# A nanobody and its variants against a MoaD family protein

The starting design was a 121-residue nanobody (VHH) modelled against a MoaD family protein from a Candidatus Bathyarchaeota archaeon. Nothing here was measured experimentally; structures and binding effects alike are computational predictions.

Target sequence: MHQNYINGKHINGYSESFQETDIRKFHTNLLEAGLTKLRVKVEYIGHIKEMIRSGREEELEIVEGASLADLLSMLAEKYGEPFRKAVYEPGSSDVKQSFIITVNGYLLNQLSGGVETKLKHGDHVILMSVVSGG

Starting design: QVQLVESGGGLVQPGGSLRLSCAASGFSFHMHPMYWVRQPPGKGLEWVSGISHEGDAAFYADSVEGRFTIIRDNDKKMVYLQMTSLKTEDTAVYYCAKGSIDVSYSGLVYEGQGTQVTVSS

Residues are numbered sequentially along each chain, without an antibody numbering scheme. The binder's third hypervariable loop lay along a short target strand, with Ile101 and Val103 making backbone hydrogen bonds to target Val63 and Glu61, respectively. Binder Trp47, Phe59 and Ser106 rested against the target helix spanning Phe26 to Leu30, while binder Met31 and His53 met target Val63. Binder Ser28 hydrogen-bonded to target Asp70, and binder Lys98 formed a salt bridge with target Glu77.

## 1. Histidine 53 to tryptophan, isoleucine 101 to tyrosine

In the starting design, the first incumbent, binder His53 touched target Leu35 and Val63. Besides its backbone bond, binder Ile101 lay against target Ile62, Val63, Asp70 and Met74. Together, the replacements weakened predicted affinity, and the start was retained.

The mutant could not be placed reliably on the target. Larger rings may have crowded the surface around target Val63, but neither replacement could be blamed alone.

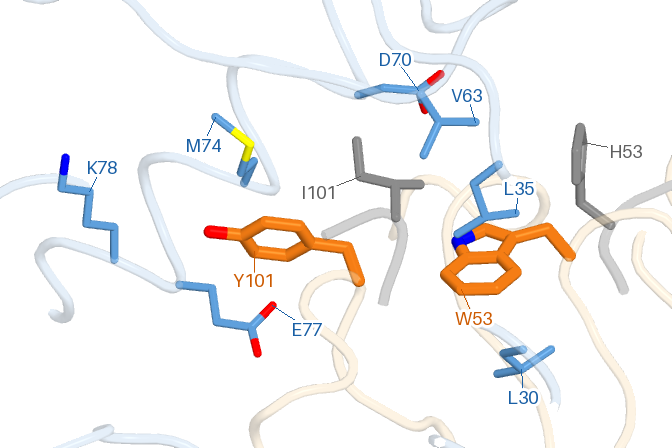
Isoleucine 101 to tyrosine and histidine 53 to tryptophan, with old side chains gray, new ones orange, and target residues including Leu35, Val63 and Met74 blue. The close-ups each come from a single predicted structure, whose polar contacts are dashed; the description keeps to bonds found in a majority of the models.

## 2. Alanine 57 to lysine, aspartate 102 to lysine, tyrosine 105 to arginine

Binder Ala57 grazed target Leu30 and Ala33, Asp102 rested on target Met74, and Tyr105 just reached target His27. With these three replacements, the binder was expected to underperform the incumbent, and none was kept.

No dependable binding geometry emerged. Long, positively charged side chains may have suited these largely nonpolar neighbours poorly, though their separate effects were unresolved.

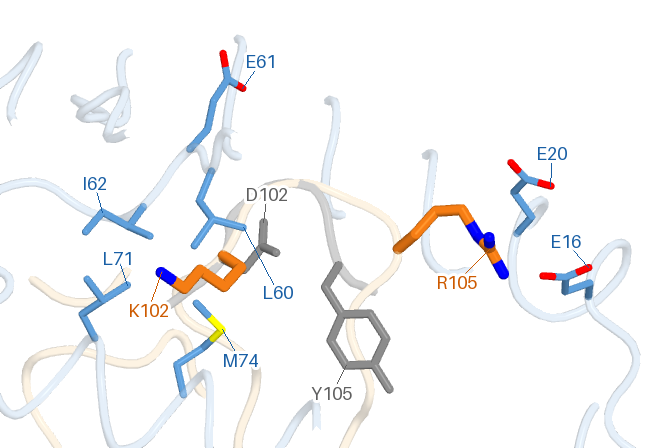
Aspartate 102 to lysine and tyrosine 105 to arginine, overlaid on the earlier design's pose, with target residues including Glu16, Glu20, Glu61 and Met74.

## 3. Aspartate 102 to alanine

This replacement trimmed the carboxylate from the binder residue resting on target Met74. The prediction flagged a possible affinity gain, and the mutant became the incumbent.

Ala102 still touched Met74, and its backbone now hydrogen-bonded to target His27. The binder shifted, bringing its Pro33, Tyr35 and Trp47 against target Leu31, His27 and Ile23, respectively. Removing bulk and charge beside a methionine probably let the surfaces settle together without the cost of stripping water from a carboxylate.

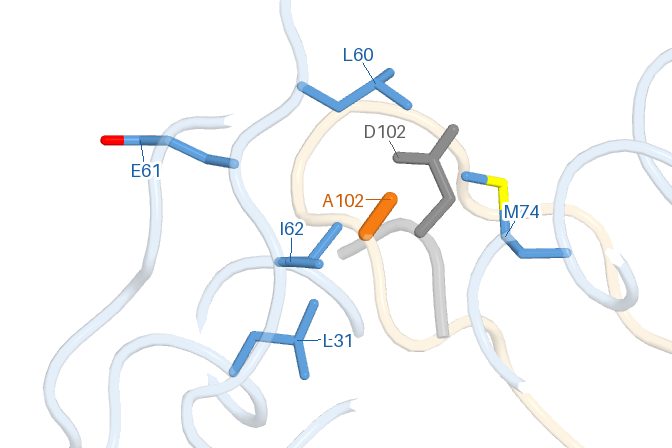
Aspartate 102 to alanine, with target Leu31, Leu60, Glu61, Ile62 and Met74.

## 4. Serine 52 to asparagine, histidine 53 to asparagine, serine 106 to proline

Binder Ser52 skimmed target Leu30, His53 contacted target Leu35 and Val63, and Ser106 met target Arg24 and His27. The combination improved predicted affinity, and all three replacements were carried forward.

Asn52 sat more fully against Leu30, Asn53 kept only Val63, and Pro106 added target Tyr14 and Ile23. Binder Val103 gained a backbone hydrogen bond to target Thr28, while binder Tyr105 and Val109 lost touch with target Glu77. Closer packing along the helix may have helped, but no single replacement could take the credit.

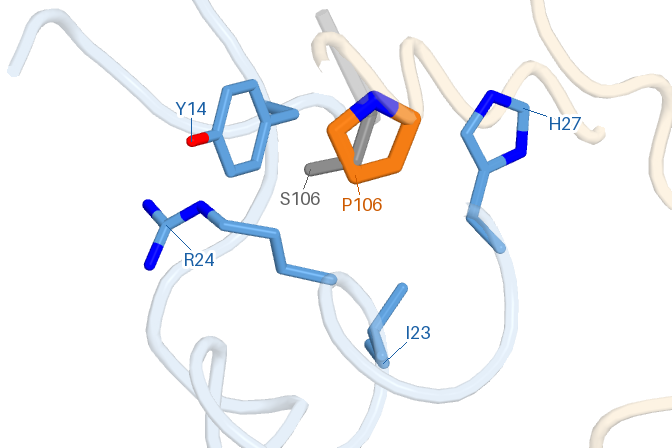
Serine 106 to proline, with target Tyr14, Ile23, Arg24 and His27.

## 5. Alanine 102 to tyrosine

Binder Ala102 touched target Met74 and bonded through its backbone to target His27. With tyrosine there, the binder was predicted to fall far below the incumbent, so alanine stayed.

The modelled complex was too uncertain to read contacts from. The likeliest explanation was that an aromatic ring could not fit where a methyl group had sat.

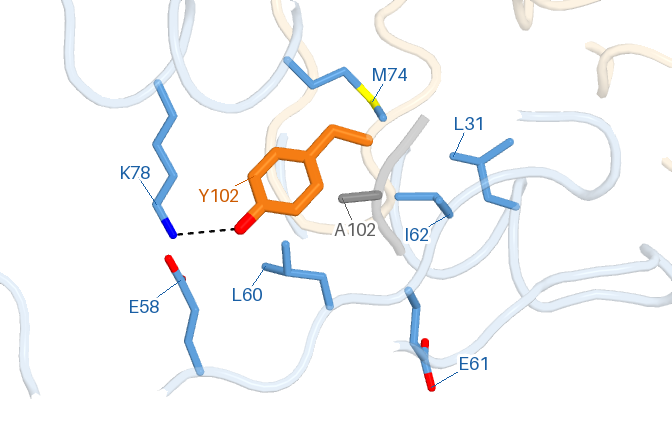
Alanine 102 to tyrosine, with target residues including Leu31, Leu60, Ile62, Met74 and Lys78.

## 6. Methionine 31 to valine

Binder Met31 lay across a target loop at Val63, Gly65 and Ala66. The replacement registered as a possible gain in computed affinity and joined the incumbent.

Val31 kept Val63 and Gly65 but gave up Ala66. Elsewhere, binder Val37 and Ile101 lost their packing against target Phe18 and Val63, respectively. These losses did not explain the improvement; perhaps a short, branched side chain sacrificed less freedom on binding than flexible methionine.

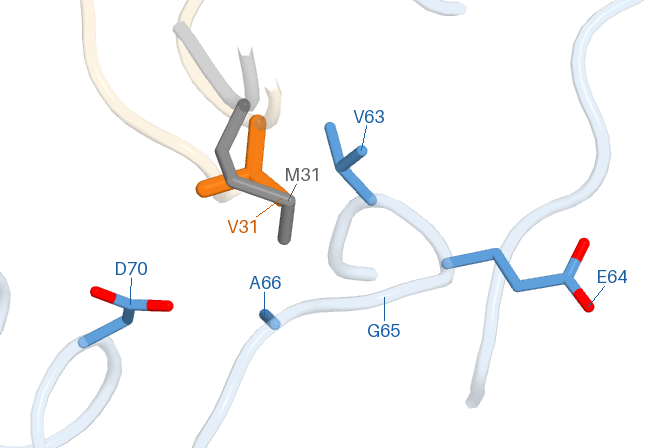
Methionine 31 to valine, with target Val63, Glu64, Gly65, Ala66 and Asp70.

## 7. Leucine 108 to phenylalanine

Binder Leu108 touched target Ile6 and Ile23 and shared a backbone hydrogen bond with Ile6. The replacement left predicted affinity about where it was, and leucine was retained.

Phe108 kept only Ile23. Binder Tyr110 also left target Ile6, and binder Val103 lost its bond to target Thr28. That these losses cost so little suggested that neither Ile6 nor the Thr28 bond was essential.

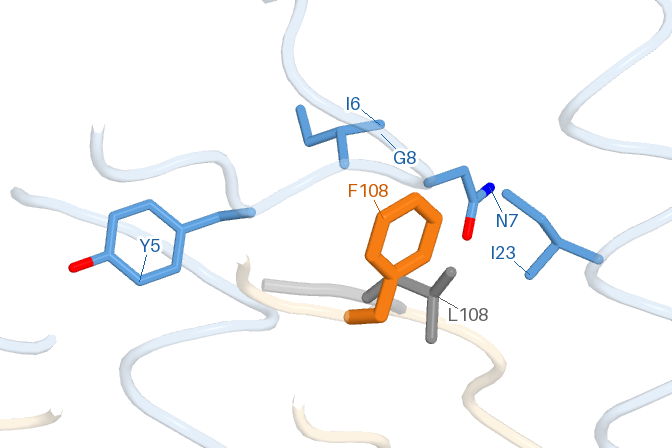
Leucine 108 to phenylalanine, with target Tyr5, Ile6, Asn7, Gly8 and Ile23.

## 8. Serine 28 to tryptophan

Binder Ser28 made a hydrogen bond to target Asp70. As long as it carried tryptophan here, the binder was expected to trail the incumbent by a wide margin, and serine stayed.

Trp28 leaned on Asp70 without bonding to it. A new backbone bond from binder Ser104 to target Arg24 and contact between binder Leu108 and target Phe18 did not compensate. Covering a carboxylate with a large ring while removing its polar partner was probably costly.

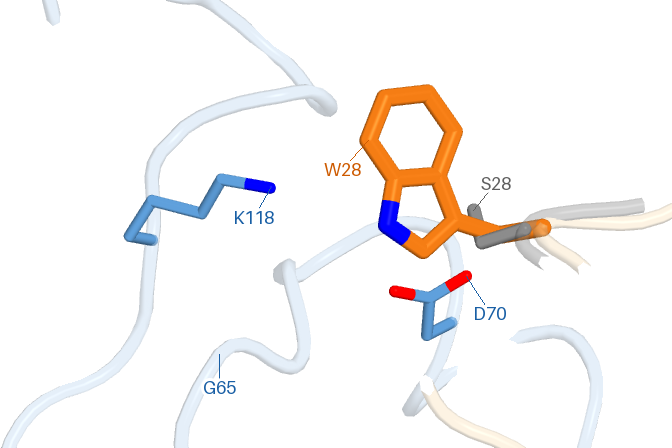
Serine 28 to tryptophan, with target Gly65, Asp70 and Lys118.

## 9. Phenylalanine 59 to leucine, proline 106 to serine

Binder Phe59 rested on target Asn29 and Leu30, and Pro106, here returned to its starting identity, touched target Ile23, Arg24 and His27. The calculation pointed to a possible affinity gain, and both replacements were adopted.

Leu59 kept the old contacts and added target Phe26. Ser106 let go of Ile23, and binder Val103 lost its bond to target Thr28. Leucine may have fitted the helix better, or serine may have relaxed the loop. Either way, the progress made in mutant 4 did not have to be maintained with proline.

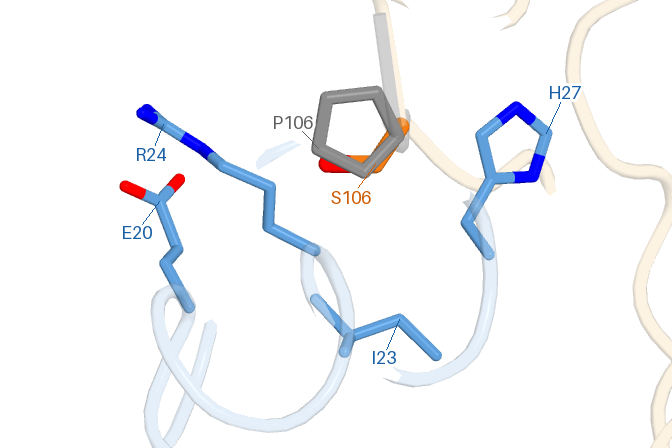
Proline 106 to serine, with target Glu20, Ile23, Arg24 and His27.

## 10. Alanine 102 to glutamine

Binder Ala102 still contacted target Met74 and held its backbone bond to target His27. Glutamine greatly weakened predicted affinity and was discarded.

Gln102 preserved both interactions and even added a hydrogen bond to target Lys78, while nearby binder residues gained backbone bonds to target His27 and Thr28. However, binder Trp47 lost target Ile23, and binder Tyr105 lost target Met74 and its bond to the backbone of target Glu77. The longer side chain probably displaced its neighbours, consistent with alanine also outranking aspartate and tyrosine here.

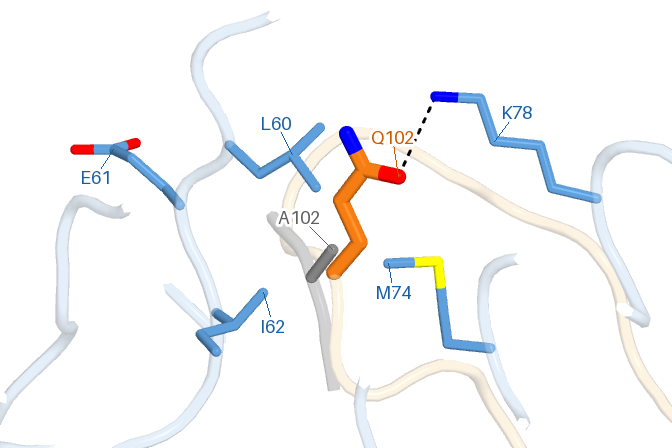
Alanine 102 to glutamine, with target Leu60, Glu61, Ile62, Met74 and Lys78.

## 11. Isoleucine 51 to leucine

Binder Ile51 made only glancing contact with target Leu30. With leucine, the binder was predicted to track the incumbent closely, and isoleucine remained.

Leu51 was equally peripheral to Leu30, so exchanging these hydrophobic isomers presumably changed little that the target could feel.

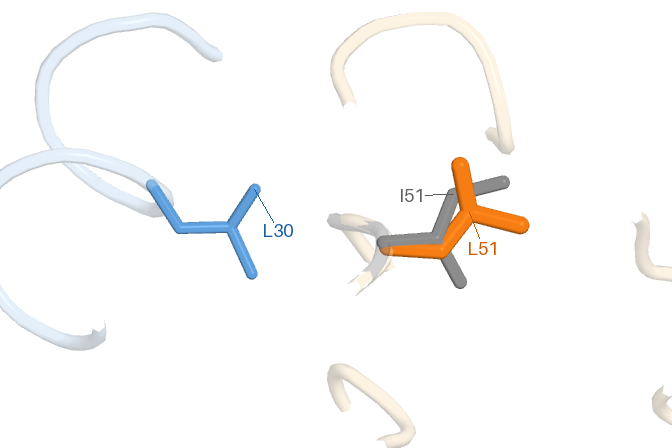
Isoleucine 51 to leucine, with target Leu30.

## 12. Glutamate 54 to leucine, valine 103 to lysine, glycine 107 to leucine

Binder Glu54 touched target Leu35, and Gly107 brushed target Tyr14. Binder Val103 sat against target Thr28, Leu31 and Glu61, its backbone partner. The prediction flagged a possible affinity loss, and the incumbent stood.

Lys103 preserved those interactions and added salt bridges to target Glu32 and Glu61. Leu54 scarcely reached Leu35, Leu107 only grazed target Glu77, and binder Leu45 lost target Phe18. The salt bridges may not have repaid the cost of desolvating the charges, although either leucine could also have been responsible.

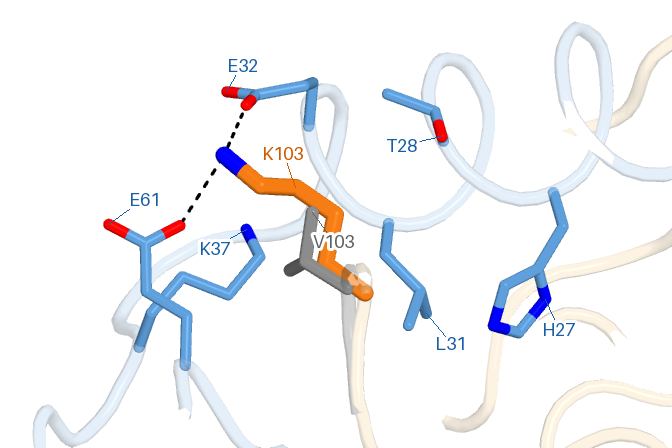
Valine 103 to lysine, with target residues including Thr28, Leu31, Glu32 and Glu61.

## 13. Valine 31 to lysine

Binder Val31 nestled against target Val63 and Gly65. Lysine sharply reduced predicted affinity, so valine was kept.

Lys31 hydrogen-bonded to the Gly65 backbone and formed a salt bridge with target Asp70. Both it and binder Asn53 lost Val63, although binder Ile101 regained that contact. The new polar interactions were apparently a poor trade for compact nonpolar cover on this loop.

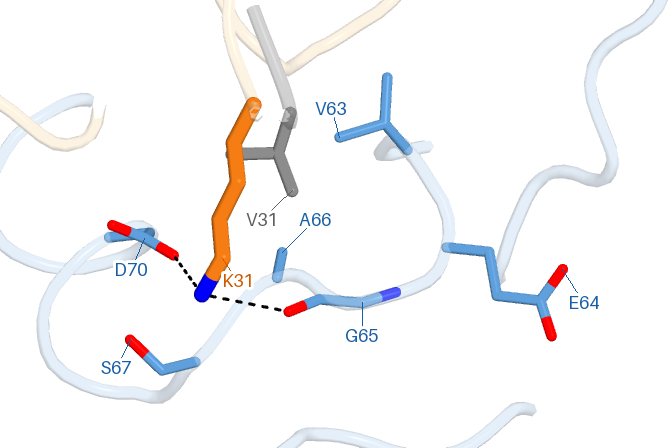
Valine 31 to lysine, with target residues including Val63, Gly65 and Asp70.

## 14. Leucine 59 to threonine

Binder Leu59 spanned target Phe26, Asn29 and Leu30. With threonine in place, the binder was expected to stay about level with the incumbent, which was retained.

Thr59 touched only Leu30. That contact was shared by all three residues tried here and may have been sufficient, which cautioned against crediting the gain in mutant 9 to contact with Phe26.

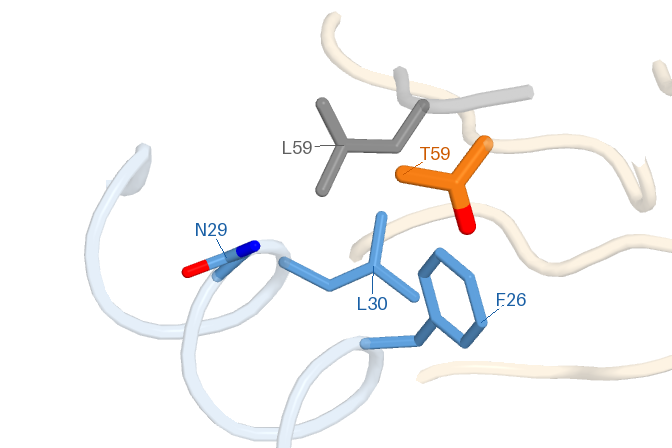
Leucine 59 to threonine, with target Phe26, Asn29 and Leu30.

## 15. Valine 31 to threonine

This replacement exchanged a methyl for a hydroxyl on the binder side chain touching target Val63 and Gly65. It came out as a possible loss of computed affinity, and valine stayed.

Thr31 hydrogen-bonded to target Asp70 but lost both of valine's contacts. Because the two residues are so similar in shape, the result suggested that nonpolar character mattered here as well as size.

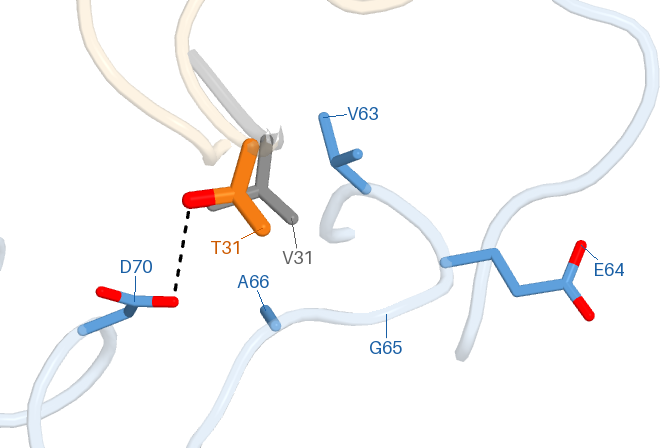
Valine 31 to threonine, with target Val63, Glu64, Gly65, Ala66 and Asp70.

## The final design and what the target wants

The best design overall was mutant 9: QVQLVESGGGLVQPGGSLRLSCAASGFSFHVHPMYWVRQPPGKGLEWVSGINNEGDAALYADSVEGRFTIIRDNDKKMVYLQMTSLKTEDTAVYYCAKGSIAVSYSGLVYEGQGTQVTVSS

It differed from the start by Val31, Asn52, Asn53, Leu59 and Ala102. It ranked far above the start in predicted binding, and its interface was modelled with confidence.

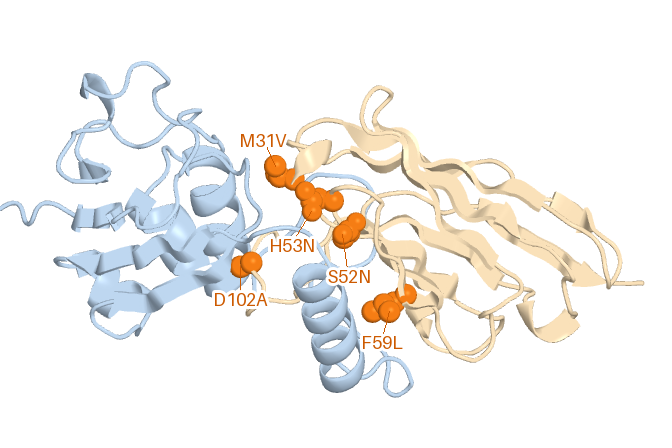
The whole final complex, with the target pale blue, the binder pale orange, and side chains that differ from the start as orange spheres.

The predictions favored a binder whose Ile101 and Val103 paired backbone to backbone with target Val63 and Glu61 while covering target Ile62, Met74 and Leu31. Both were replaced only in combinations, so their individual requirements remained uncertain. The clearest preferences were for a very small side chain at binder position 102, a compact nonpolar one at 31 against target Val63 and Gly65, and a small hydrogen-bonding one at 28 facing target Asp70.

Around this core, the favored design held the target's helical face with Tyr35, Trp47, Asn52, Leu59 and Ser106, and engaged target Glu77 through Lys98 and Tyr105. Binder positions 51, 59 and 108 tolerated the alternatives tried. The predictions argued against bulk at 28 or 102, against polar or charged residues at 31, and against buying a new hydrogen bond or salt bridge at the expense of existing nonpolar packing.